The target is a Pseudomonas protein containing a phage tail assembly chaperone-like domain; the sequence used here may be just one domain of it. Its binding site combines a helical surface with an extended loop near the C-terminus.

Target sequence: MIVYSFNPESMEFVGIADAFESPLEPGVFLLPANSTEVAPPDFDSATQICTFNGTDWALTDRPLPEPDPVKTPEEIHAEKVSALLNGRVQLLYSSDWMIIRHQDELLAGATPTLTAAKLTAALDYRQALRDLPTADGFPECSMPVLVWPTSP

Starting binder: SNYVTDFQNRVKQLFEDGADKMSDDELREELREIVEELIEEYGEDYTDEEINNQVDQGVFLIRLEASLR

Predicted structure:
């Protein structure tokens, strides 16, 4: 036998279940707690709430969620500052290997992988990152980008 | 225009097209294609390492912009 379950506090429809015949009492079905034989109407669970009143089902509109708080201009500014400064630290860290490798190559007497022009570009990039907090338009300015120079 | 500006514009366009929803692998493939097109256009001869570095910066810029939205 099909039965329809509801939440015991909200009375909201939660699903379909089976009630089983009593092994001791033929023709008597064991009804689960918080269930009914009354079928709910068709409804859209995304937009409607279906609740049981003890006798029948009722449909009401699902409350709209409250909108997220609007950030103040001061909060937006602080987030931009933090994002750029954290990005600056990450980009300096992630580019350290270029400088370390270049020095290792010089110490080993190897031909440097970066040409003089490419090394200069990497150093200028890292300096732009260090100078970012004093850049014109900070924190509304663009994050510096390393671009490899045109070959001579 | 120059390579820097073109790269930045291409990265911005990729973000506007929904790149913040891409996996890192998908994003890197798209950015690599962009870098290869630009270096060919400008007559550059980047090594694989230099291309990968440029792709990494593109990924970082996309993720940074997403964190601000």
């Amino acid at each position: 036998m099909i039965v329809y379950s509801f939440n015991p506090e909200s009375m909201e429809f939660v699903g379909i279940a089976d009630a089983f015949e009593s092994p001791l009492e033929p023709g008597v079905f064991l009804l689960p707690a918080n269930s009914t034989e009354v079928a709910p109407p068709d409804f859209d669970s995304a937009t409607q709430i279906c609740t049981f009143n003890g006798t029948d089902w009722a449909l009401t509109d699902r409350p709209l969620p409250e909108p997220d708080p609007v950030k103040t201009p001061e909060e937006i500014h602080a987030e931009k500052v933090s994002a750029l400064l954290n990005g600056r630290v990450q980009l300096l860290y992630s580019s350290d290997w270029m400088i370390i490798r270049h020095q290792d190559e010089l110490l080993a007497g190897a031909t440097p992988t970066l040409t003089a022009a490419k090394l200069t570009a990497a150093l200028d990039y890292r300096q732009a990152l260090r100078d970012l907090p004093t850049a014109d338009g900070f924190p509304e300015c663009s994050m510096p980008v390393l671009v490899w120079p045109t070959s001579p | 225009s120059n390579y820097v500006t073109d790269f930045q514009n291409r990265v911005k366009q990729l973000f506007e097209d929904g790149a913040d929803k891409m996996s890192d692998d998908e994003l890197r493939e798209e950015l690599r294609e962009i870098v290869e097109e630009l270096i060919e256009e400008y007559g550059e001869d980047y090594t694989d390492e230099e291309i990968n570095n440029q792709v990494d910066q593109g990924v970082f810029l996309i993720r940074l912009e997403a964190s601000l939205r």

The binder is a three-helix minibinder of 69 residues, so positions up to 69 below are the binder's, and all higher numbers are the target's. Its helix 3 initially supplies most of the interface, with help from helix 1 and the loop before helix 3. All structures and binding outcomes here come from computation, not from experiment. Each variant is made from, and compared with, the best design so far, called the incumbent.

## Variant 1: F60L

F60, on binder helix 3, rests against target G87, Q90, L91 and M143. What happens when leucine replaces its aromatic ring?

Result: The predicted effect is strongly negative, and the starting design remains the incumbent. L60 touches the same residues, while binder L61 loses V145, N53 gains M98 and L64 gains L84. These small shifts do not explain so large a drop.

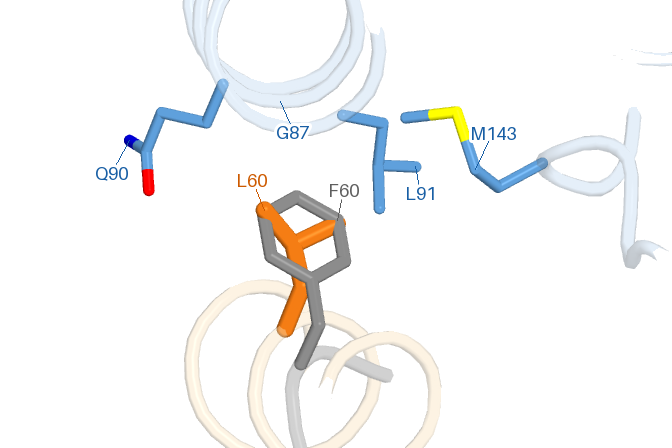
F60L beside target G87, Q90, L91 and M143, with the old side chain gray, the new one orange and target residues blue. Throughout, dashed lines are the polar contacts of just the one model drawn; the text counts only contacts that most of the models share.

## Variant 2: V4P, N53H, F60L

V4 in helix 1 touches target V147, and N53 in helix 3 touches W148. How does F60L fare when these become proline and histidine?

Result: The calculation favors the combination, and all three substitutions are carried forward. P4 and L60 keep their predecessors' partners. H53 hydrogen-bonds to S94 and Y125 and nestles against S95, M98 and L146, while binder D56 gains a hydrogen bond to S94. Histidine's flat, polar ring suits this mixed surface and probably drives the gain, although its effect is not separated from that of V4P.

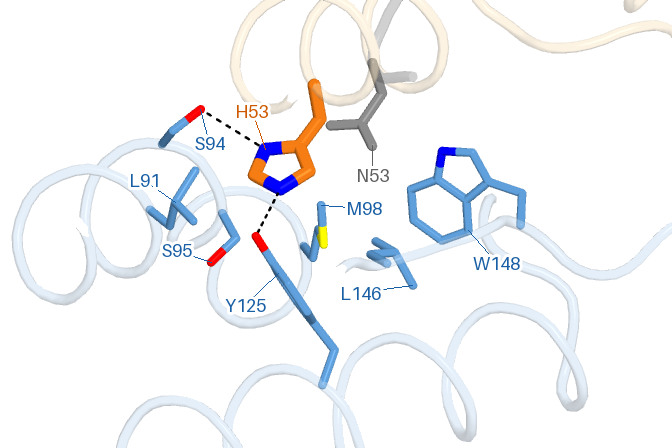
N53H among target S94, S95, M98, Y125, L146 and W148.

## Variant 3: E44D, E49R, L60R

Binder loop residue E44 touches target T150 and hydrogen-bonds to S151. On helix 3, E49 leans on W97, and L60 covers the patch around L91 and M143. What do a shorter acid and two arginines do?

Result: They are strongly disfavored by the calculation, which finds no reliable bound arrangement. A charge on the largely nonpolar patch under position 60 is a plausible cause, but it is not tested alone.

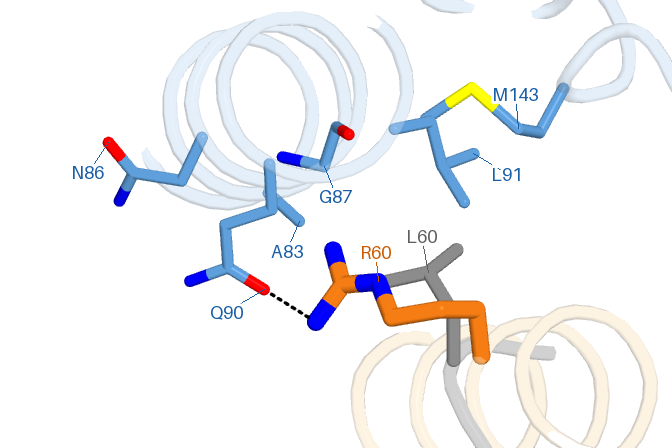
L60R near target G87, Q90, L91 and M143.

## Variant 4: P4T, E49R, L60Q, L61N

P4 contacts target V147, E49 contacts W97, and the neighboring leucines cover the L91 patch and V145. How does the interface respond to these polar and charged replacements?

Result: The predicted effect is negative. T4 and R49 keep the old contacts, but R49 sits near the like charge of target R101. Q60 loses M143, and N61 has no stable partner. Repulsion and reduced nonpolar packing may both contribute.

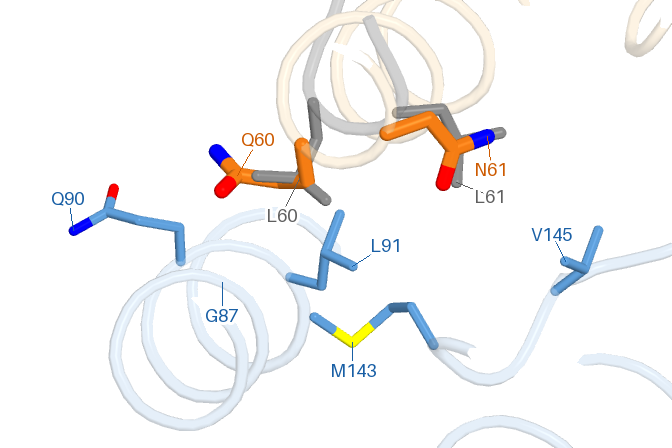
L60Q and L61N with target G87, Q90, L91, M143 and V145.

## Variant 5: Q54M

Q54, on helix 3, hydrogen-bonds to the backbone of target L146 and lies against W148. What comes of exchanging its amide for methionine's thioether?

Result: The substitution is favored by the calculation and joins the incumbent. M54 gives up the hydrogen bond but stays against W148, and binder F7 and Q8 now reach V145. A flexible nonpolar chain seems to suit the tryptophan's surroundings better than an amide.

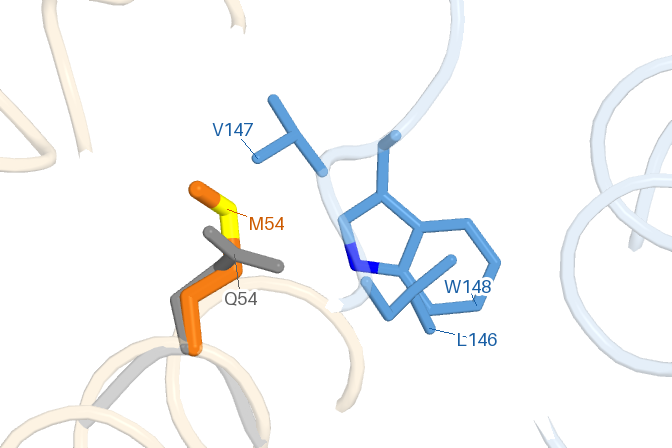
Q54M beside target L146, V147 and W148.

## Variant 6: R32Y

R32 sits on helix 2 and makes no lasting contact with the target. Does tyrosine here make a difference?

Result: The predicted effect is about neutral, so the incumbent stays. Y32 is also away from the interface, which likely explains the indifference, although the hydrogen bond from binder D56 to S94 disappears.

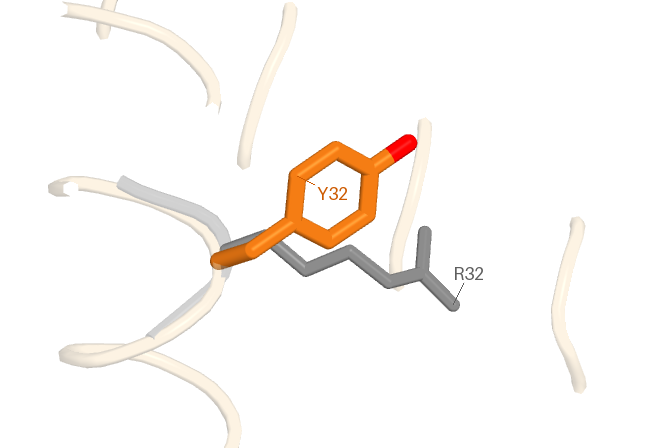
R32Y, with no target residue near enough to draw.

## Variant 7: P4K, Q8E, L61I

On helix 1, P4 touches target V147 and Q8 touches V145, while L61 meets M143 and V145. What follows from adding two charges and moving the leucine's branch point?

Result: The calculation disfavors this variant. K4 still reaches V147, but E8 and I61 only graze V145. Charged groups may be poor neighbors for these valines, though no single substitution can be blamed.

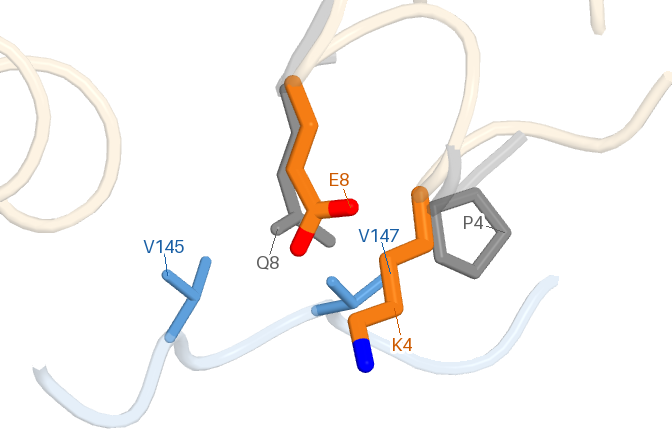
P4K and Q8E near target V145 and V147.

## Variant 8: D45I, Y46F, E50M

In the binder loop, D45 brushes target K118, while Y46 contacts K118 and W148 and hydrogen-bonds to the backbone of W148 and P149. E50, on helix 3, touches L114 and W148 and forms a salt bridge with K118. What if all three become nonpolar?

Result: The prediction is essentially unchanged, and the substitutions are not kept. The tyrosine's hydrogen bonds and the salt bridge vanish, but F46 and M50 retain the packing, and M50 adds W97 while keeping the backbone hydrogen bond to W148. Extra nonpolar contact may offset the polar losses.

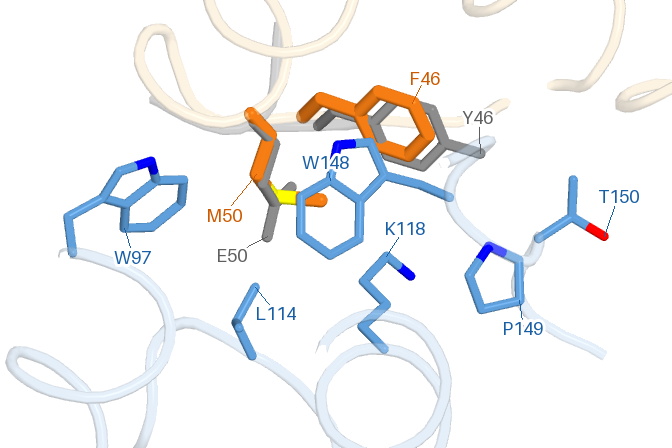
E50M and Y46F with target W97, L114, K118, W148 and P149.

## Variant 9: E49Q, Q57T, L60R, L61E

Q57, midway along helix 3, lies against target V145 and L146 and hydrogen-bonds to the L146 backbone. E49 touches W97, and both leucines touch M143. How does this reworking of the helix fare?

Result: The predicted effect is strongly negative, with no dependable placement of the binder. As in variant 3, arginine at position 60 is a suspect, and threonine may also be too short to reach the L146 backbone.

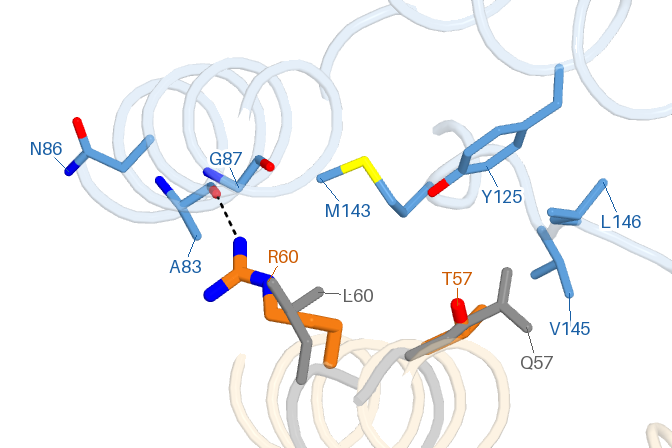
Q57T and L60R near target G87, Y125, M143, V145 and L146.

## Variant 10: D45E, E49R, E50D

D45 skims target K118, E49 rests on W97, and E50 reaches L114, K118 and W148. What happens when one acid lengthens, another shortens and position 49 reverses its charge?

Result: This variant is heavily disfavored by the calculation, and no trustworthy complex emerges. R49 may be repelled by target R101. Since methionine is tolerated at position 50 in variant 8, aspartate's shorter reach could also matter more than its preserved charge.

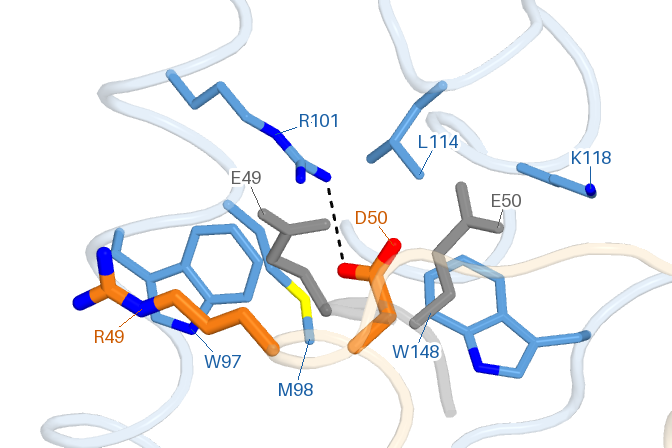
E50D and E49R with target W97, R101, L114, K118 and W148.

## Variant 11: E44Q, Q57L, L60S

E44 hydrogen-bonds to target S151, Q57 to the L146 backbone, and L60 lies on the L91 patch. What if position 44 loses its charge while 57 turns nonpolar and 60 turns polar?

Result: A large negative effect is predicted, and the binder's position is too uncertain to assign contacts. Leucine's side chain cannot make glutamine's hydrogen bond, and serine offers little nonpolar surface; either could contribute.

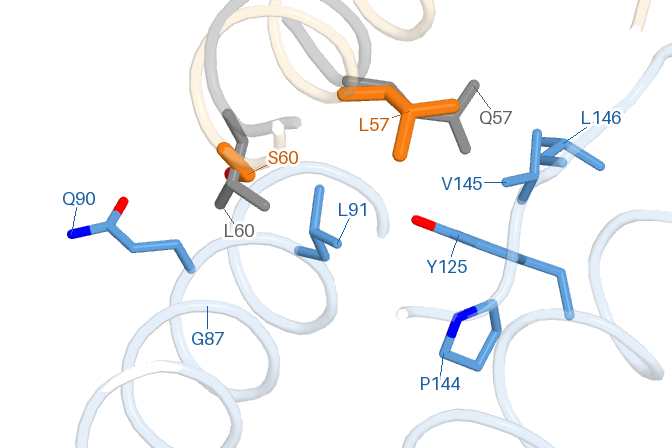
Q57L and L60S beside target G87, L91, Y125, V145 and L146.

## Variant 12: Y3D

Y3, near the start of helix 1, lies against target V147 and T150. How does a small acid compare with this ring?

Result: The calculation has no real preference, and the incumbent keeps Y3. D3 makes no stable contact, but binder N2 gains a hydrogen bond to the W148 backbone and Y42 reaches T150. Other residues appear able to compensate at this edge.

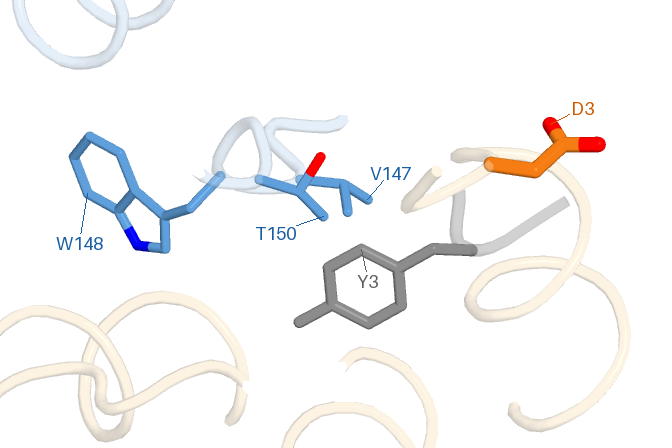
Y3D near target V147, W148 and T150.

## Variant 13: L27I, R32Y, E44L, L61M

L27 and R32, on helix 2, have no regular target partners. E44 touches T150 and hydrogen-bonds to S151, and L61 contacts M143 and V145. What do these scattered substitutions add up to?

Result: The predicted effect is positive, and all four enter the incumbent. L44 keeps T150 without the hydrogen bonds, M61 has no persistent contact, and binder F7 leaves the target loop. Meanwhile Y3 trades V147 for a hydrogen bond to the W148 backbone, and H53 gains contact with L146. This mix of gains and losses does not clearly explain the improvement.

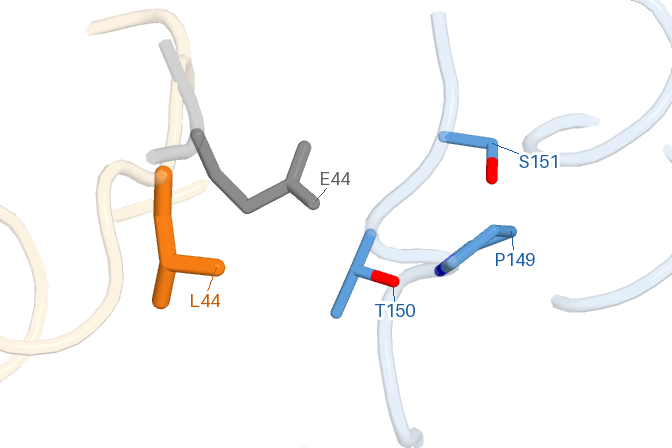
E44L beside target P149, T150 and S151.

## Variant 14: L64F

L64, toward the end of helix 3, sits among target A83, L84 and M143. What does a larger, aromatic side chain do there?

Result: Phenylalanine is disfavored by the calculation. It keeps A83 and L84 but loses M143, suggesting that the rigid ring fits this spot less well than leucine.

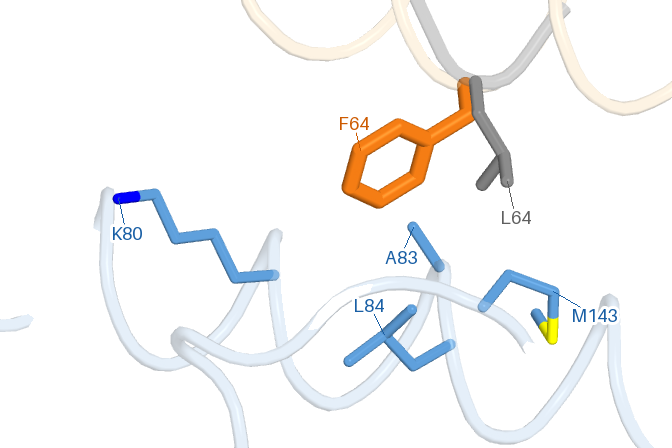
L64F with target K80, A83, L84 and M143.

## Variant 15: L64I

Isoleucine has leucine's size but branches closer to the backbone. How does it fare in L64's place against target A83, L84 and M143?

Result: The predicted effect is negative. I64 retains only L84; binder L60 also loses M143, and Y3 and H53 lose their hydrogen bonds to W148 and S94, respectively. Shape apparently matters here as well as hydrophobicity.

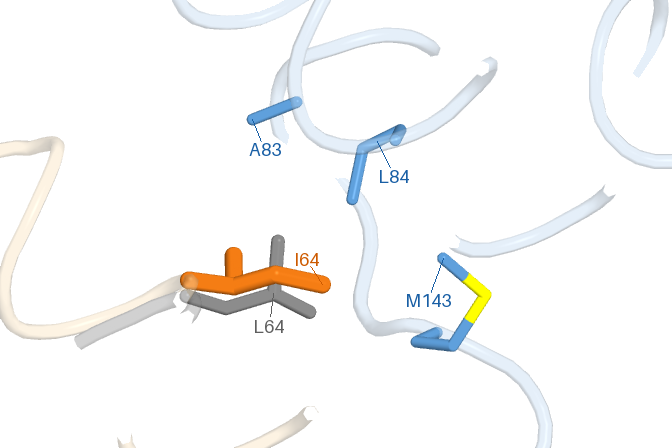
L64I with target A83, L84 and M143.

## Variant 16: Y3W, D56S, Q57D

Y3 hydrogen-bonds to the target's W148 backbone, D56 on helix 3 to S94, and Q57 to Y125 and the L146 backbone. What comes of a bigger ring and two shorter polar side chains?

Result: The calculation strongly disfavors the set. D57 keeps its hydrogen-bond partners, but W3 makes only glancing contact, S56 disengages, and binder H53 loses S94. Disruption around S94 may contribute, though losing the D56 bond costs little in variants 6 and 12.

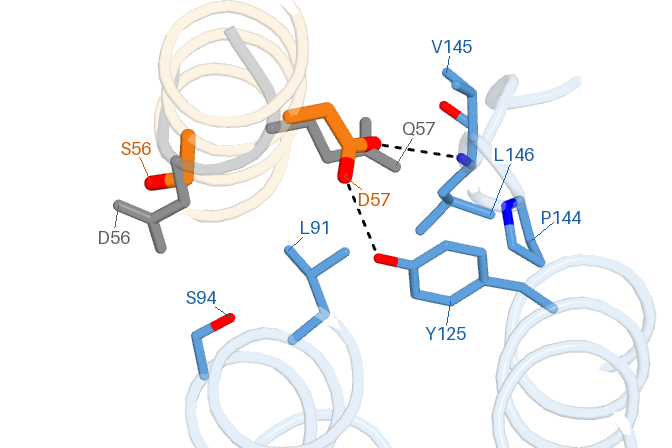
Q57D and D56S near target S94, Y125, V145 and L146.

## Variant 17: D48E, L60A, L64Q

D48, on helix 3, has no settled target contact. L60 covers G87, L91 and M143, and L64 covers A83, L84 and M143. What if the acid lengthens, one leucine shrinks and the other becomes polar?

Result: The predicted effect is negative. A60 touches only L91. Q64 keeps L84 and hydrogen-bonds to the backbone of C141 and M143, but these bonds seem not to repay the lost packing.

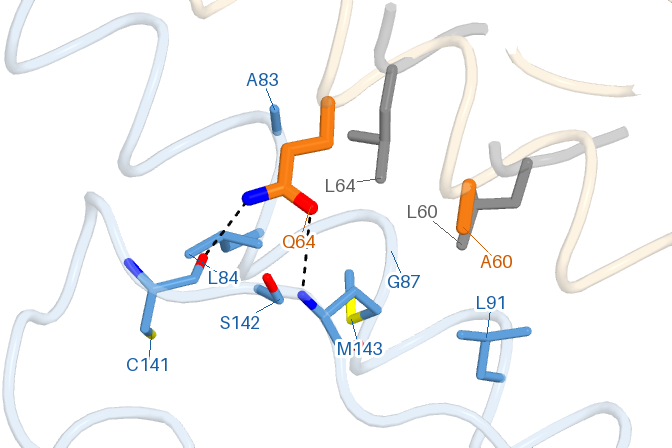
L64Q and L60A with target A83, L84, L91, C141 and M143.

## Variant 18: Y46F, H53E, M61F, L64I

Y46 hydrogen-bonds to the target loop's backbone, and H53 to S94 and Y125. M61 lacks a steady partner, while L64 meets A83, L84 and M143. How does changing all four turn out?

Result: The variant is disfavored by the calculation, and the binder shifts on the target. E53 turns to W97, M98 and W148, F61 meets M143 and V145, and I64 moves toward G87 and L91. F46 and Q57 lack the earlier bonds to the target backbone. The new packing probably cannot replace the network around H53, though L64I is also unfavorable alone.

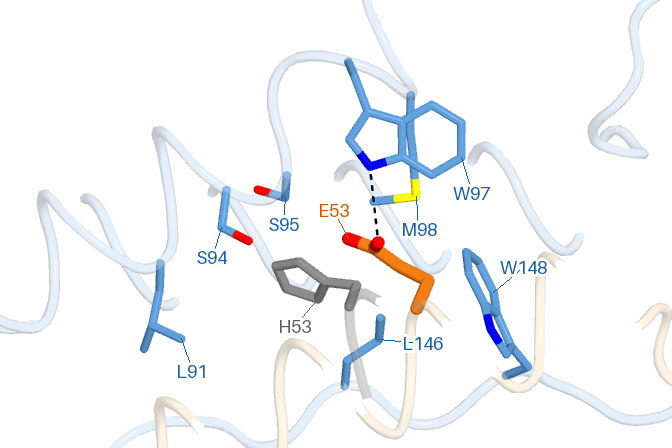
H53E among target S94, S95, W97, M98, L146 and W148.

## Variant 19: Q8A, L44K, L64I

Q8 lightly touches target V145, L44 rests on T150, and L64 sits by A83, L84 and M143. What happens when alanine and lysine accompany the isoleucine?

Result: The predicted effect is strongly negative. A8 and K44 make no lasting contact, both I64 and L60 miss M143, and Y3 loses its hydrogen bond to W148. The drop exceeds that of L64I alone, suggesting an added cost from Q8A, L44K or both.

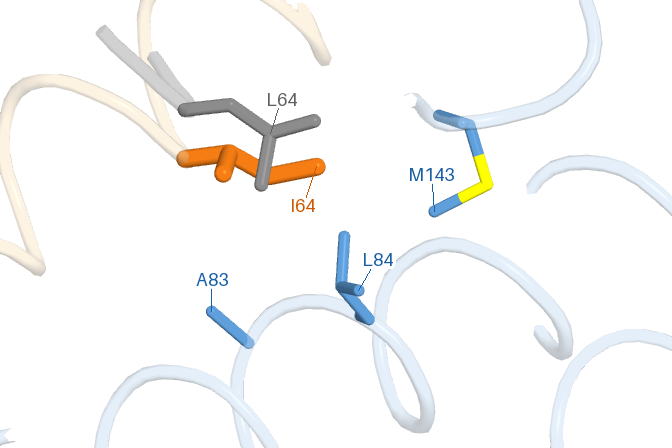
L64I beside target A83, L84 and M143.

## What the target wants

The best design is variant 13, which carries V4P, L27I, R32Y, E44L, N53H, Q54M, F60L and L61M. The calculation strongly favors it over the start and models its interface with confidence.

Final binder: SNYPTDFQNRVKQLFEDGADKMSDDEIREELYEIVEELIEEYGLDYTDEEINHMVDQGVLMIRLEASLR

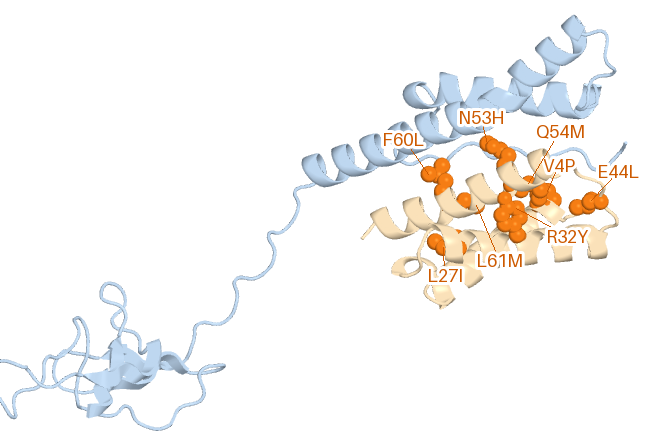
The final complex, with the target pale blue, the binder pale orange and side chains that differ from the start as orange spheres.

The predictions favor an interface carried by binder helix 3, with a polar center: H53 hydrogen-bonding to target S94 and Y125, and Q57 reaching Y125 and the L146 backbone. Beside it they favor nonpolar side chains, with methionine at 54 against W148, a sizable hydrophobic residue at 60 over G87, L91 and M143, and leucine at 64 against A83, L84 and M143. The preferences at 54 and 64 rest on single substitutions, while most others are inferred from combinations. Leucine at 60 depends on context, being disfavored alone but accepted alongside V4P and N53H.

Around target W97, K118 and W148, the favored designs keep an aromatic ring at binder position 46, glutamate at 49 near R101 and a long side chain at 50. Positions 3 and 32 look more forgiving, and contact from 61 appears dispensable. The predictions argue against phenylalanine or isoleucine at 64, and against combinations that put a small, polar or charged residue at 60, put arginine at 49, shorten 50, or replace H53 or Q57.